Editing a minibinder against a B12-binding domain-containing protein

The target is a B12-binding domain-containing protein.

Target sequence: MKVVEKVREVNADIVAMSALLTTTMVHQKDVIEALEDIGIRSTVKVMVGGAPVTKEWVKQIGADGYSEDAIGAIKVAKQLLGQ

Starting binder: EPEFRLVSPSSAEVESENITAELEELEDGYRAIIEFEADGFTYVNILTTPKDQKPTVTRSENKVAFAGPADSVLIIKRN

Here is the predicted structure of the unmutated complex.
């Protein structure tokens, strides 16, 4: 999976995912599961957003946070890293 | 200082001195990967589109622009 490959490659602190459609929103869960499978889920904060994403979805897939747009995602990401 | 703008879900525009971009055709879509550094962070933006909606990726010396409907993943590392 290209996303997880890049997360490992840069030793990422945060992954923020935005989905257009309910049908593609499920890929956010796939990324989280892949991070768990390779044992790095605990080292990364995962943010999710996009029009179909609800706070219930955040809880269901085990994401760390929610954002409505990209600027908000960057602000929340910086706060999660300790500003 | 480079100005960074993400426009989810349909476009991204990035201006940075250390920017790379690639566009890859997938079996069922396209993937653009835009990597850059700004404000002490490293960013990797991965944009994925459906196969019937090939995105436009435009590159100039210090700027990359992506246009097209896309799911977006932004990967962030504090330098």
């Amino acid at each position: 999976m290209k996303v997880v490959e890049k997360v490992r490659e840069v030793n990422a602190d945060i992954v923020a995912m935005s989905a257009l459609l309910t049908t593609t929103m499920v890929h956010q869960k796939d990324v989280i599961e892949a991070l768990e499978d390779i044992g790095i889920r605990s080292t990364v904060k995962v943010m999710v957003g996009g029009a179909p994403v609800t706070k219930e979805w955040v809880k269901q897939i085990g994401a760390d946070g929610y954002s409505e747009d990209a600027i908000g995602a960057i602000k929340v990401a910086k706060q999660l890293l300790g500003q | 200082e480079p100005e960074f703008r993400l426009v989810s879900p349909s476009s991204a525009e990035v201006e940075s001195e250390n920017i790379t971009a690639e566009l890859e055709e997938l079996e069922d879509g396209y993937r653009a990967i835009i990597e850059f550094e700004a404000d002490g962070f490293t960013y990797v933006n991965i944009l994925t589109t459906p196969k019937d909606q090939k995105p436009t990726v435009t590159r100039s010396e210090n700027k990359v622009a992506f246009a097209g409907p896309a799911d977006s993943v932004l990967i962030i590392k504090r330098n």

All structures here are computer models, and every effect on binding is predicted from them rather than measured.

1. D71L, L74Y and I75V alter binder strand 8. D71 touches target A19 and hydrogen-bonds to target T24 and the L20 backbone; L74 meets target A16 and I74, and I75 meets target K6 and V7. The variant scores below the starting design, which remains the template. L71 touches target H27 instead, Y74 keeps only its backbone bond to A16, and V75 keeps both partners. Losing the aspartate's hydrogen bonds probably contributes.

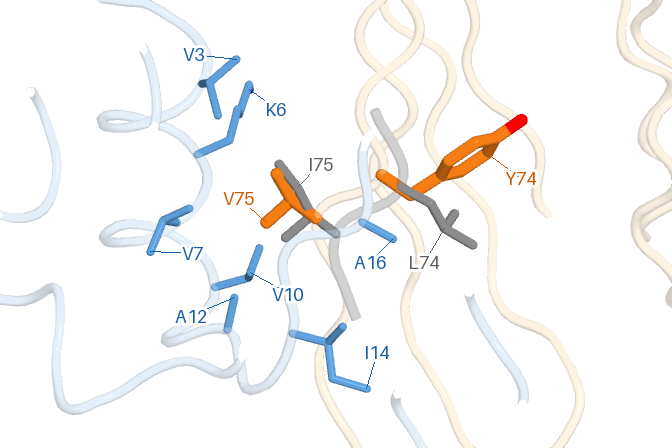
I75V and L74Y near target K6, V7 and A16, with old side chains gray, new ones orange and target residues blue. In every panel, a dashed line is a polar contact in that particular model; the text follows the consensus of the predictions, so the two can differ.

2. V73L and I76F enlarge two strand 8 residues. V73 rests on target V3 and M17, while I76 pairs with the backbone of target D13 and I14 and leans on I14. The modelled interface deteriorates sharply. L73 adds target V15 and V31, and F76 adds target I74 and A77, but binder R31 and I33 lose their packing. The extra bulk may lever the binder's sheet away.

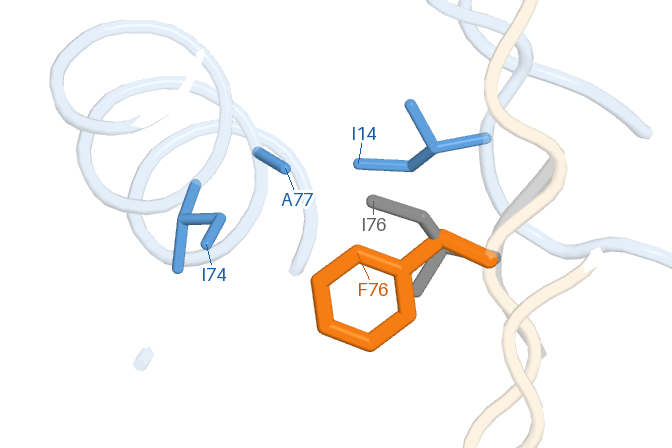
I76F beside target I14, I74 and A77.

3. This step combines I33D, Y43N and D71H. I33, on strand 4, lies against target K2 and K6; Y43, on strand 5, grazes target K78; D71 bonds to target L20 and T24. The variant is predicted to bind far worse. It cannot be placed reliably on the target, so its contacts are unknown. Making two largely hydrophobic sheet positions polar is one possible cause.

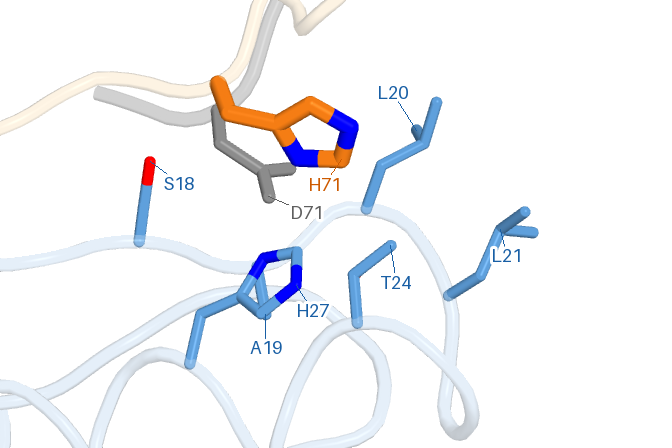
D71H with target A19, L20, T24 and H27.

4. Y43W, I46M and D71P come next. Y43 skims target K78, I46 on strand 5 covers target K2, V3 and K6, and D71 holds target L20 and T24. The edits are predicted to destabilize the complex. W43 gains packing against target I74 and K78, but M46 loses target K6. P71 touches target A19 and T24 without the hydrogen bonds, a loss that added packing may not repay.

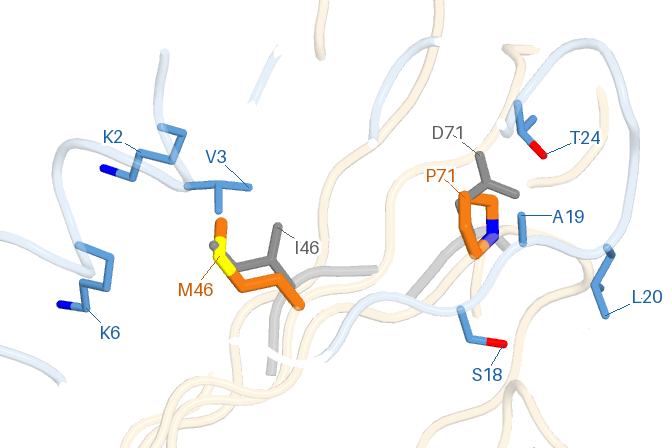
D71P and I46M with target K2, V3, K6, A19 and T24.

5. P2V changes a loop residue with no lasting target contact, and F41W a strand 5 residue lying on target K78 and L81. Predicted binding is essentially unchanged, and the template stays. W41 keeps both partners and reaches target Q83, suggesting room for a larger ring but little reward.

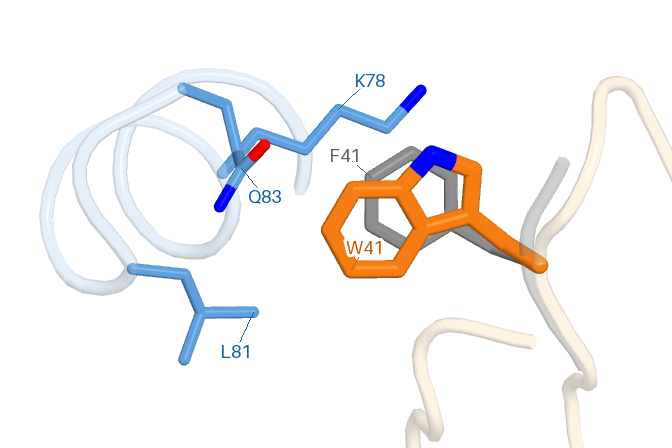
F41W beside target K78, L81 and Q83.

6. P9I and A70L replace binder loop residues that brush target L20, while V73F replaces the valine on target V3 and M17. The result scores below the template. The loop contacts remain faint, F73 finds no new partner, and binder D71 shifts its packing from target A19 to T24. The ring seems to add bulk without improving the fit.

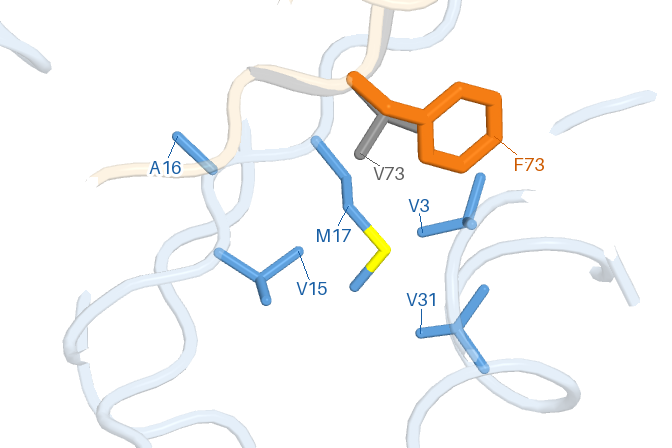
V73F among target V3, V15, M17 and V31.

7. E1G, F4M and L6Q alter the binder's N-terminal end. E1 has no steady partner; on strand 1, F4 touches target I74 and L6 touches target A70. The modelled interface improves, and all three edits enter the template. M4 keeps target I74, Q6 only grazes target D69 and I71, and G1 stays free. Flexible methionine may suit this target helix, but the contacts do not explain the gain.

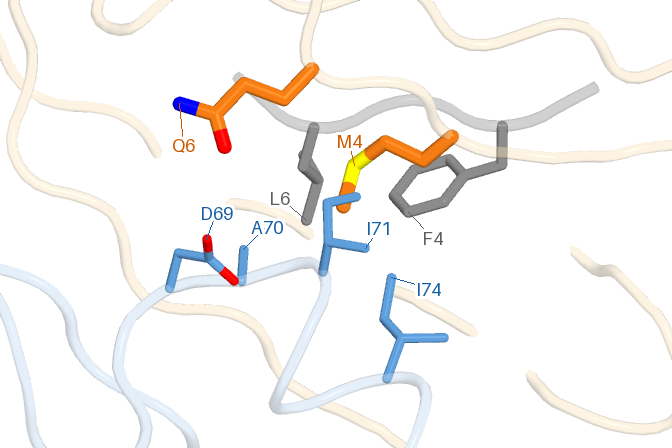
F4M and L6Q with target D69, A70, I71 and I74.

8. The edits are V44Y, I46E and S72G. On strand 5, V44 touches target K6 and I46 touches target K2, V3 and K6; on strand 8, S72 pairs with the target S18 backbone. Together they are predicted to diminish binding. Y44 and G72 keep their partners, but E46 makes only slight contact, and binder R31 and I33 lose their packing. Despite the nearby lysines, this patch appears to prefer a hydrophobic side chain to an acid.

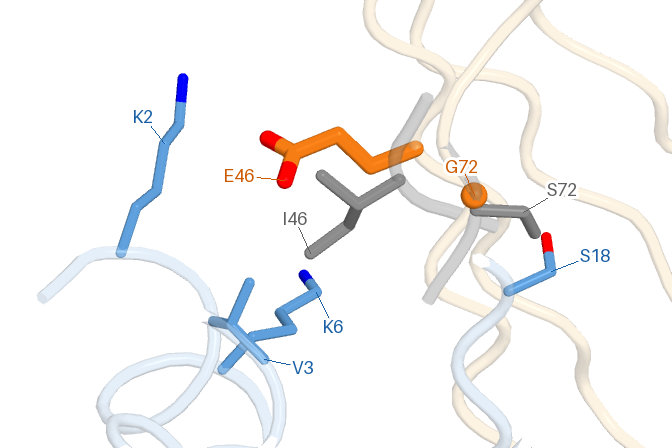
S72G and I46E with target K2, V3, K6 and S18.

9. Y43W and V73R replace a tyrosine now resting on target I74 and the valine on target V3 and M17. The variant scores far below the template. The binder docks differently, with W43 against target I14, A16 and A77 and R73 lacking a steady partner. A long, charged side chain probably cannot settle in the valine's hydrophobic site.

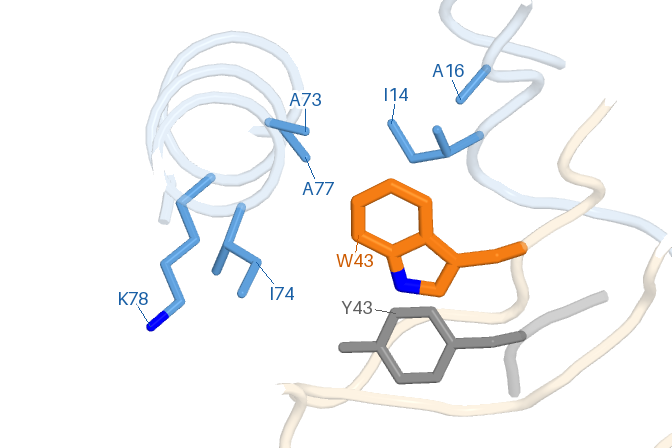
Y43W among target I14, A16, I74 and A77.

10. M4F, I46E and L74V are applied together. M4 and L74 both touch target I74, and I46 covers target K2, V3 and K6. The design is predicted to bind worse. F4 moves to target A70, V74 retains only its backbone bond to target A16, and E46 disengages, while binder R31 and I33 again lose packing. Thinner hydrophobic cover on both target helices is a likely cause.

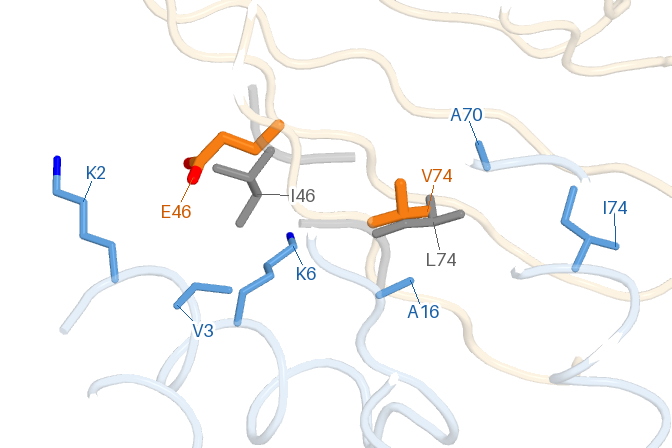
L74V and I46E with target K2, V3, K6, A16 and I74.

11. E35W and K77M replace two charged residues. E35, on strand 4, forms a salt bridge with target K6. K77, on strand 8, forms one with target D13, bonds to the N11 backbone and touches A12. The modelled interface deteriorates. W35 merely brushes K6, M77 touches only target V10, and binder I33 and V44 lose packing. Methionine cannot replace the lysine's polar bonds, which may account for part of the drop.

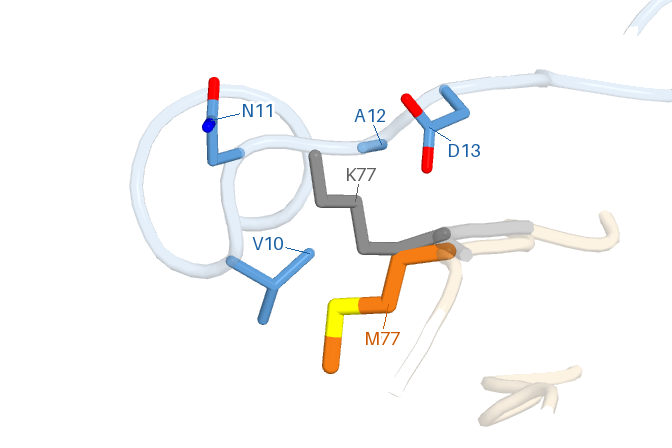
K77M beside target V10, N11, A12 and D13.

12. Q53A and E61G change two binder loop residues, neither in steady contact with the target. The pair is predicted to boost binding and joins the template. The new residues make no lasting contact either, so the interface offers no explanation; an effect on the binder's own loops is possible.

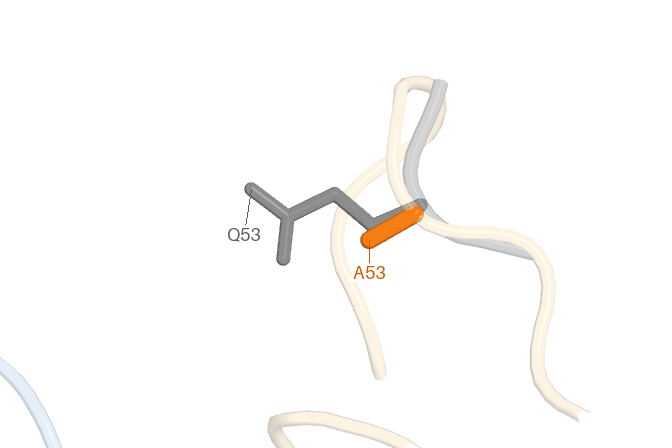
Q53A, with no target residue near enough to draw.

13. P9M and I46E replace the proline grazing target L20 and the isoleucine on target K2, V3 and K6. This step scores below the template. M9 still grazes L20, E46 only skims V3, and binder R31 and I33 lose packing once more. With little changing at position 9, the glutamate is the likelier cause.

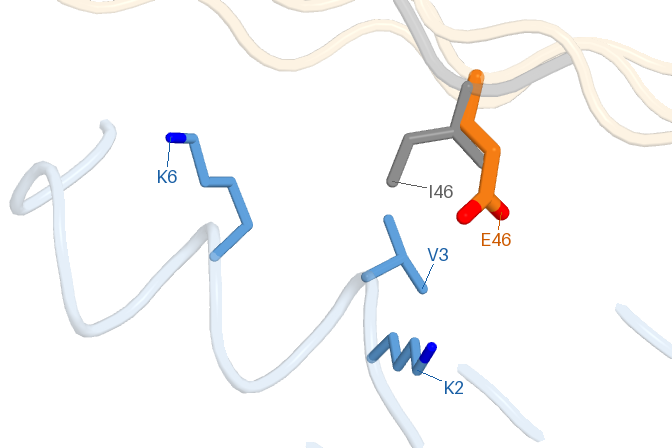
I46E beside target K2, V3 and K6.

14. P2V and E3I alter loop residues without steady partners, and V73I adds one carbon against target V3 and M17. The edits are predicted to destabilize the complex. The loop stays free and I73 keeps the same partners, but binder I46 loses target K2. Even this small enlargement may nudge the sheet, although the loop edits could also matter.

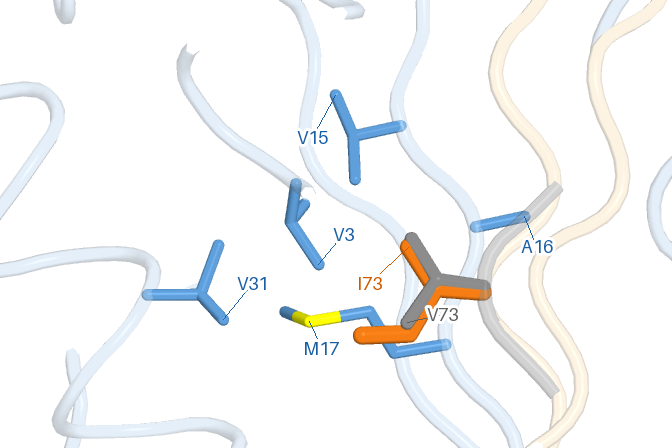
V73I among target V3, V15, M17 and V31.

15. This step makes E3A, A12L and E35T. Binder E3 and A12, the latter on strand 2, have no steady partners, while E35 forms its salt bridge with target K6. The variant is predicted to bind better and becomes the template. None of the new residues holds a contact, but binder M4 gains target A70 and I71, and L74 gains target A70. The salt bridge appears dispensable, and the benefit may come from that closer packing.

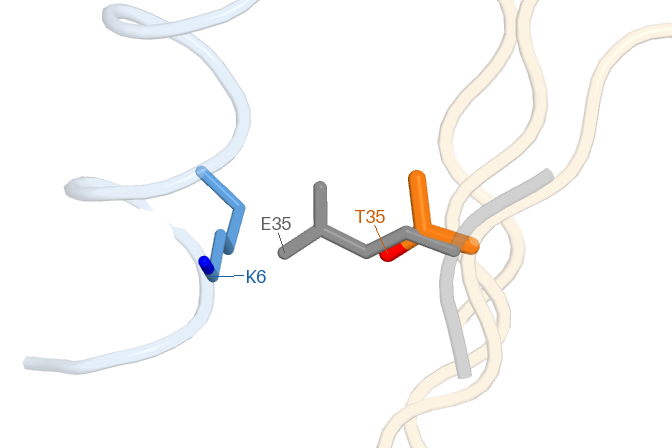
E35T with target K6.

16. S72A and I75T both fall on strand 8, where S72 pairs with target S18 and I75 lies on target K6 and V7. The modelled interface deteriorates severely. The binder sits in another orientation, and neither new residue keeps a steady contact. A hydroxyl at hydrophobic position 75 may unseat the strand, though the alanine could share responsibility.

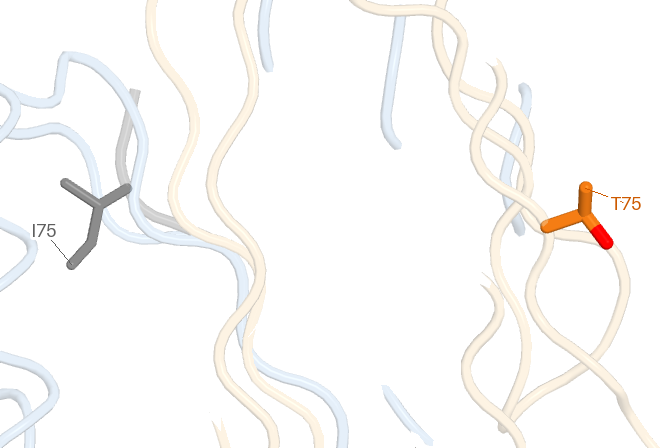
I75T, with the template laid onto the variant's pose and no target residue near enough to draw.

17. M4F, V44Y and S72A are combined. M4 touches target A70, I71 and I74, V44 touches target K6, and S72 pairs with target S18. The design scores far below the template. All three positions keep their partners and Y44 adds target V10, but binder I33 loses target K2 and K6, and D71 trades packing on target A19 for T24. The tyrosine may crowd I33, though the contacts hardly explain so large a drop.

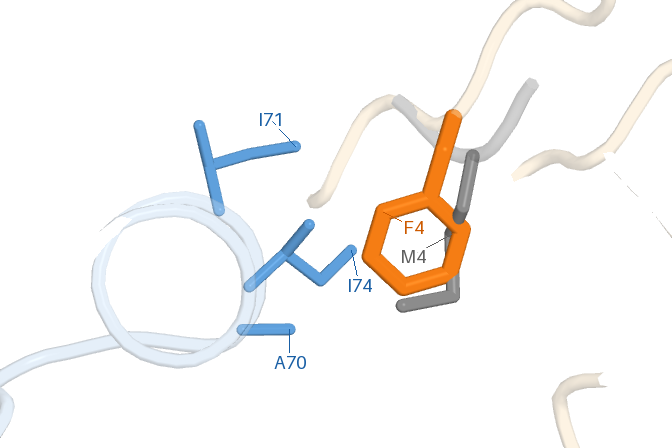
M4F beside target A70, I71 and I74.

The best design is the template from step 15, carrying E1G, E3A, F4M, L6Q, A12L, E35T, Q53A and E61G. It is predicted to bind far better than the start, with a confidently modelled interface.

Final binder: GPAMRQVSPSSLEVESENITAELEELEDGYRAIITFEADGFTYVNILTTPKDAKPTVTRSGNKVAFAGPADSVLIIKRN

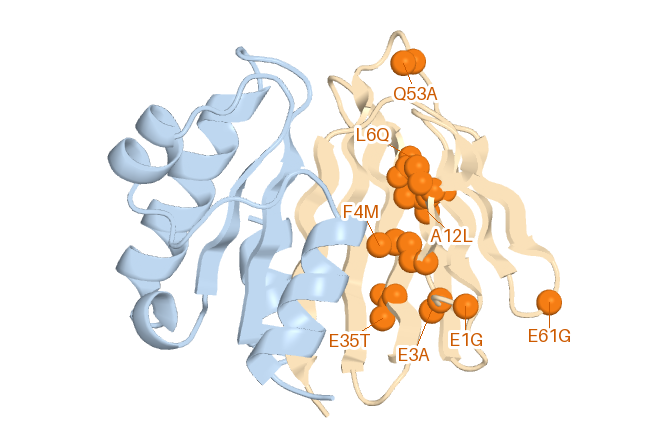
The final complex, with the target pale blue, the binder pale orange and side chains that differ from the start as orange spheres.

The predictions favor a binder whose strand 8 pairs with the target backbone from D13 to S18 and keeps its starting side chains. Its middle is aliphatic: a small V73 against target V3 and M17, L74 against target A70 and I74, I75 against target K6 and V7, and I76 against target I14 and A77. Polar anchors flank it, with D71 bonding to target L20 and T24, and K77 to target N11 and D13.

Hydrophobic cover is favored on either side. Binder I33, V44 and I46 lie on the target helix bearing K2, V3 and K6. Binder M4, Y43 and an aromatic residue at 41 cover the target helix from A70 to L81.

The models disfavor larger or charged residues at binder position 73, glutamate at 46, tyrosine at 44, replacement of S72 and loss of either polar anchor. The predicted gains all come from edits at the rim of the interface or away from it. Because every step combines edits, these single-position preferences remain inferences.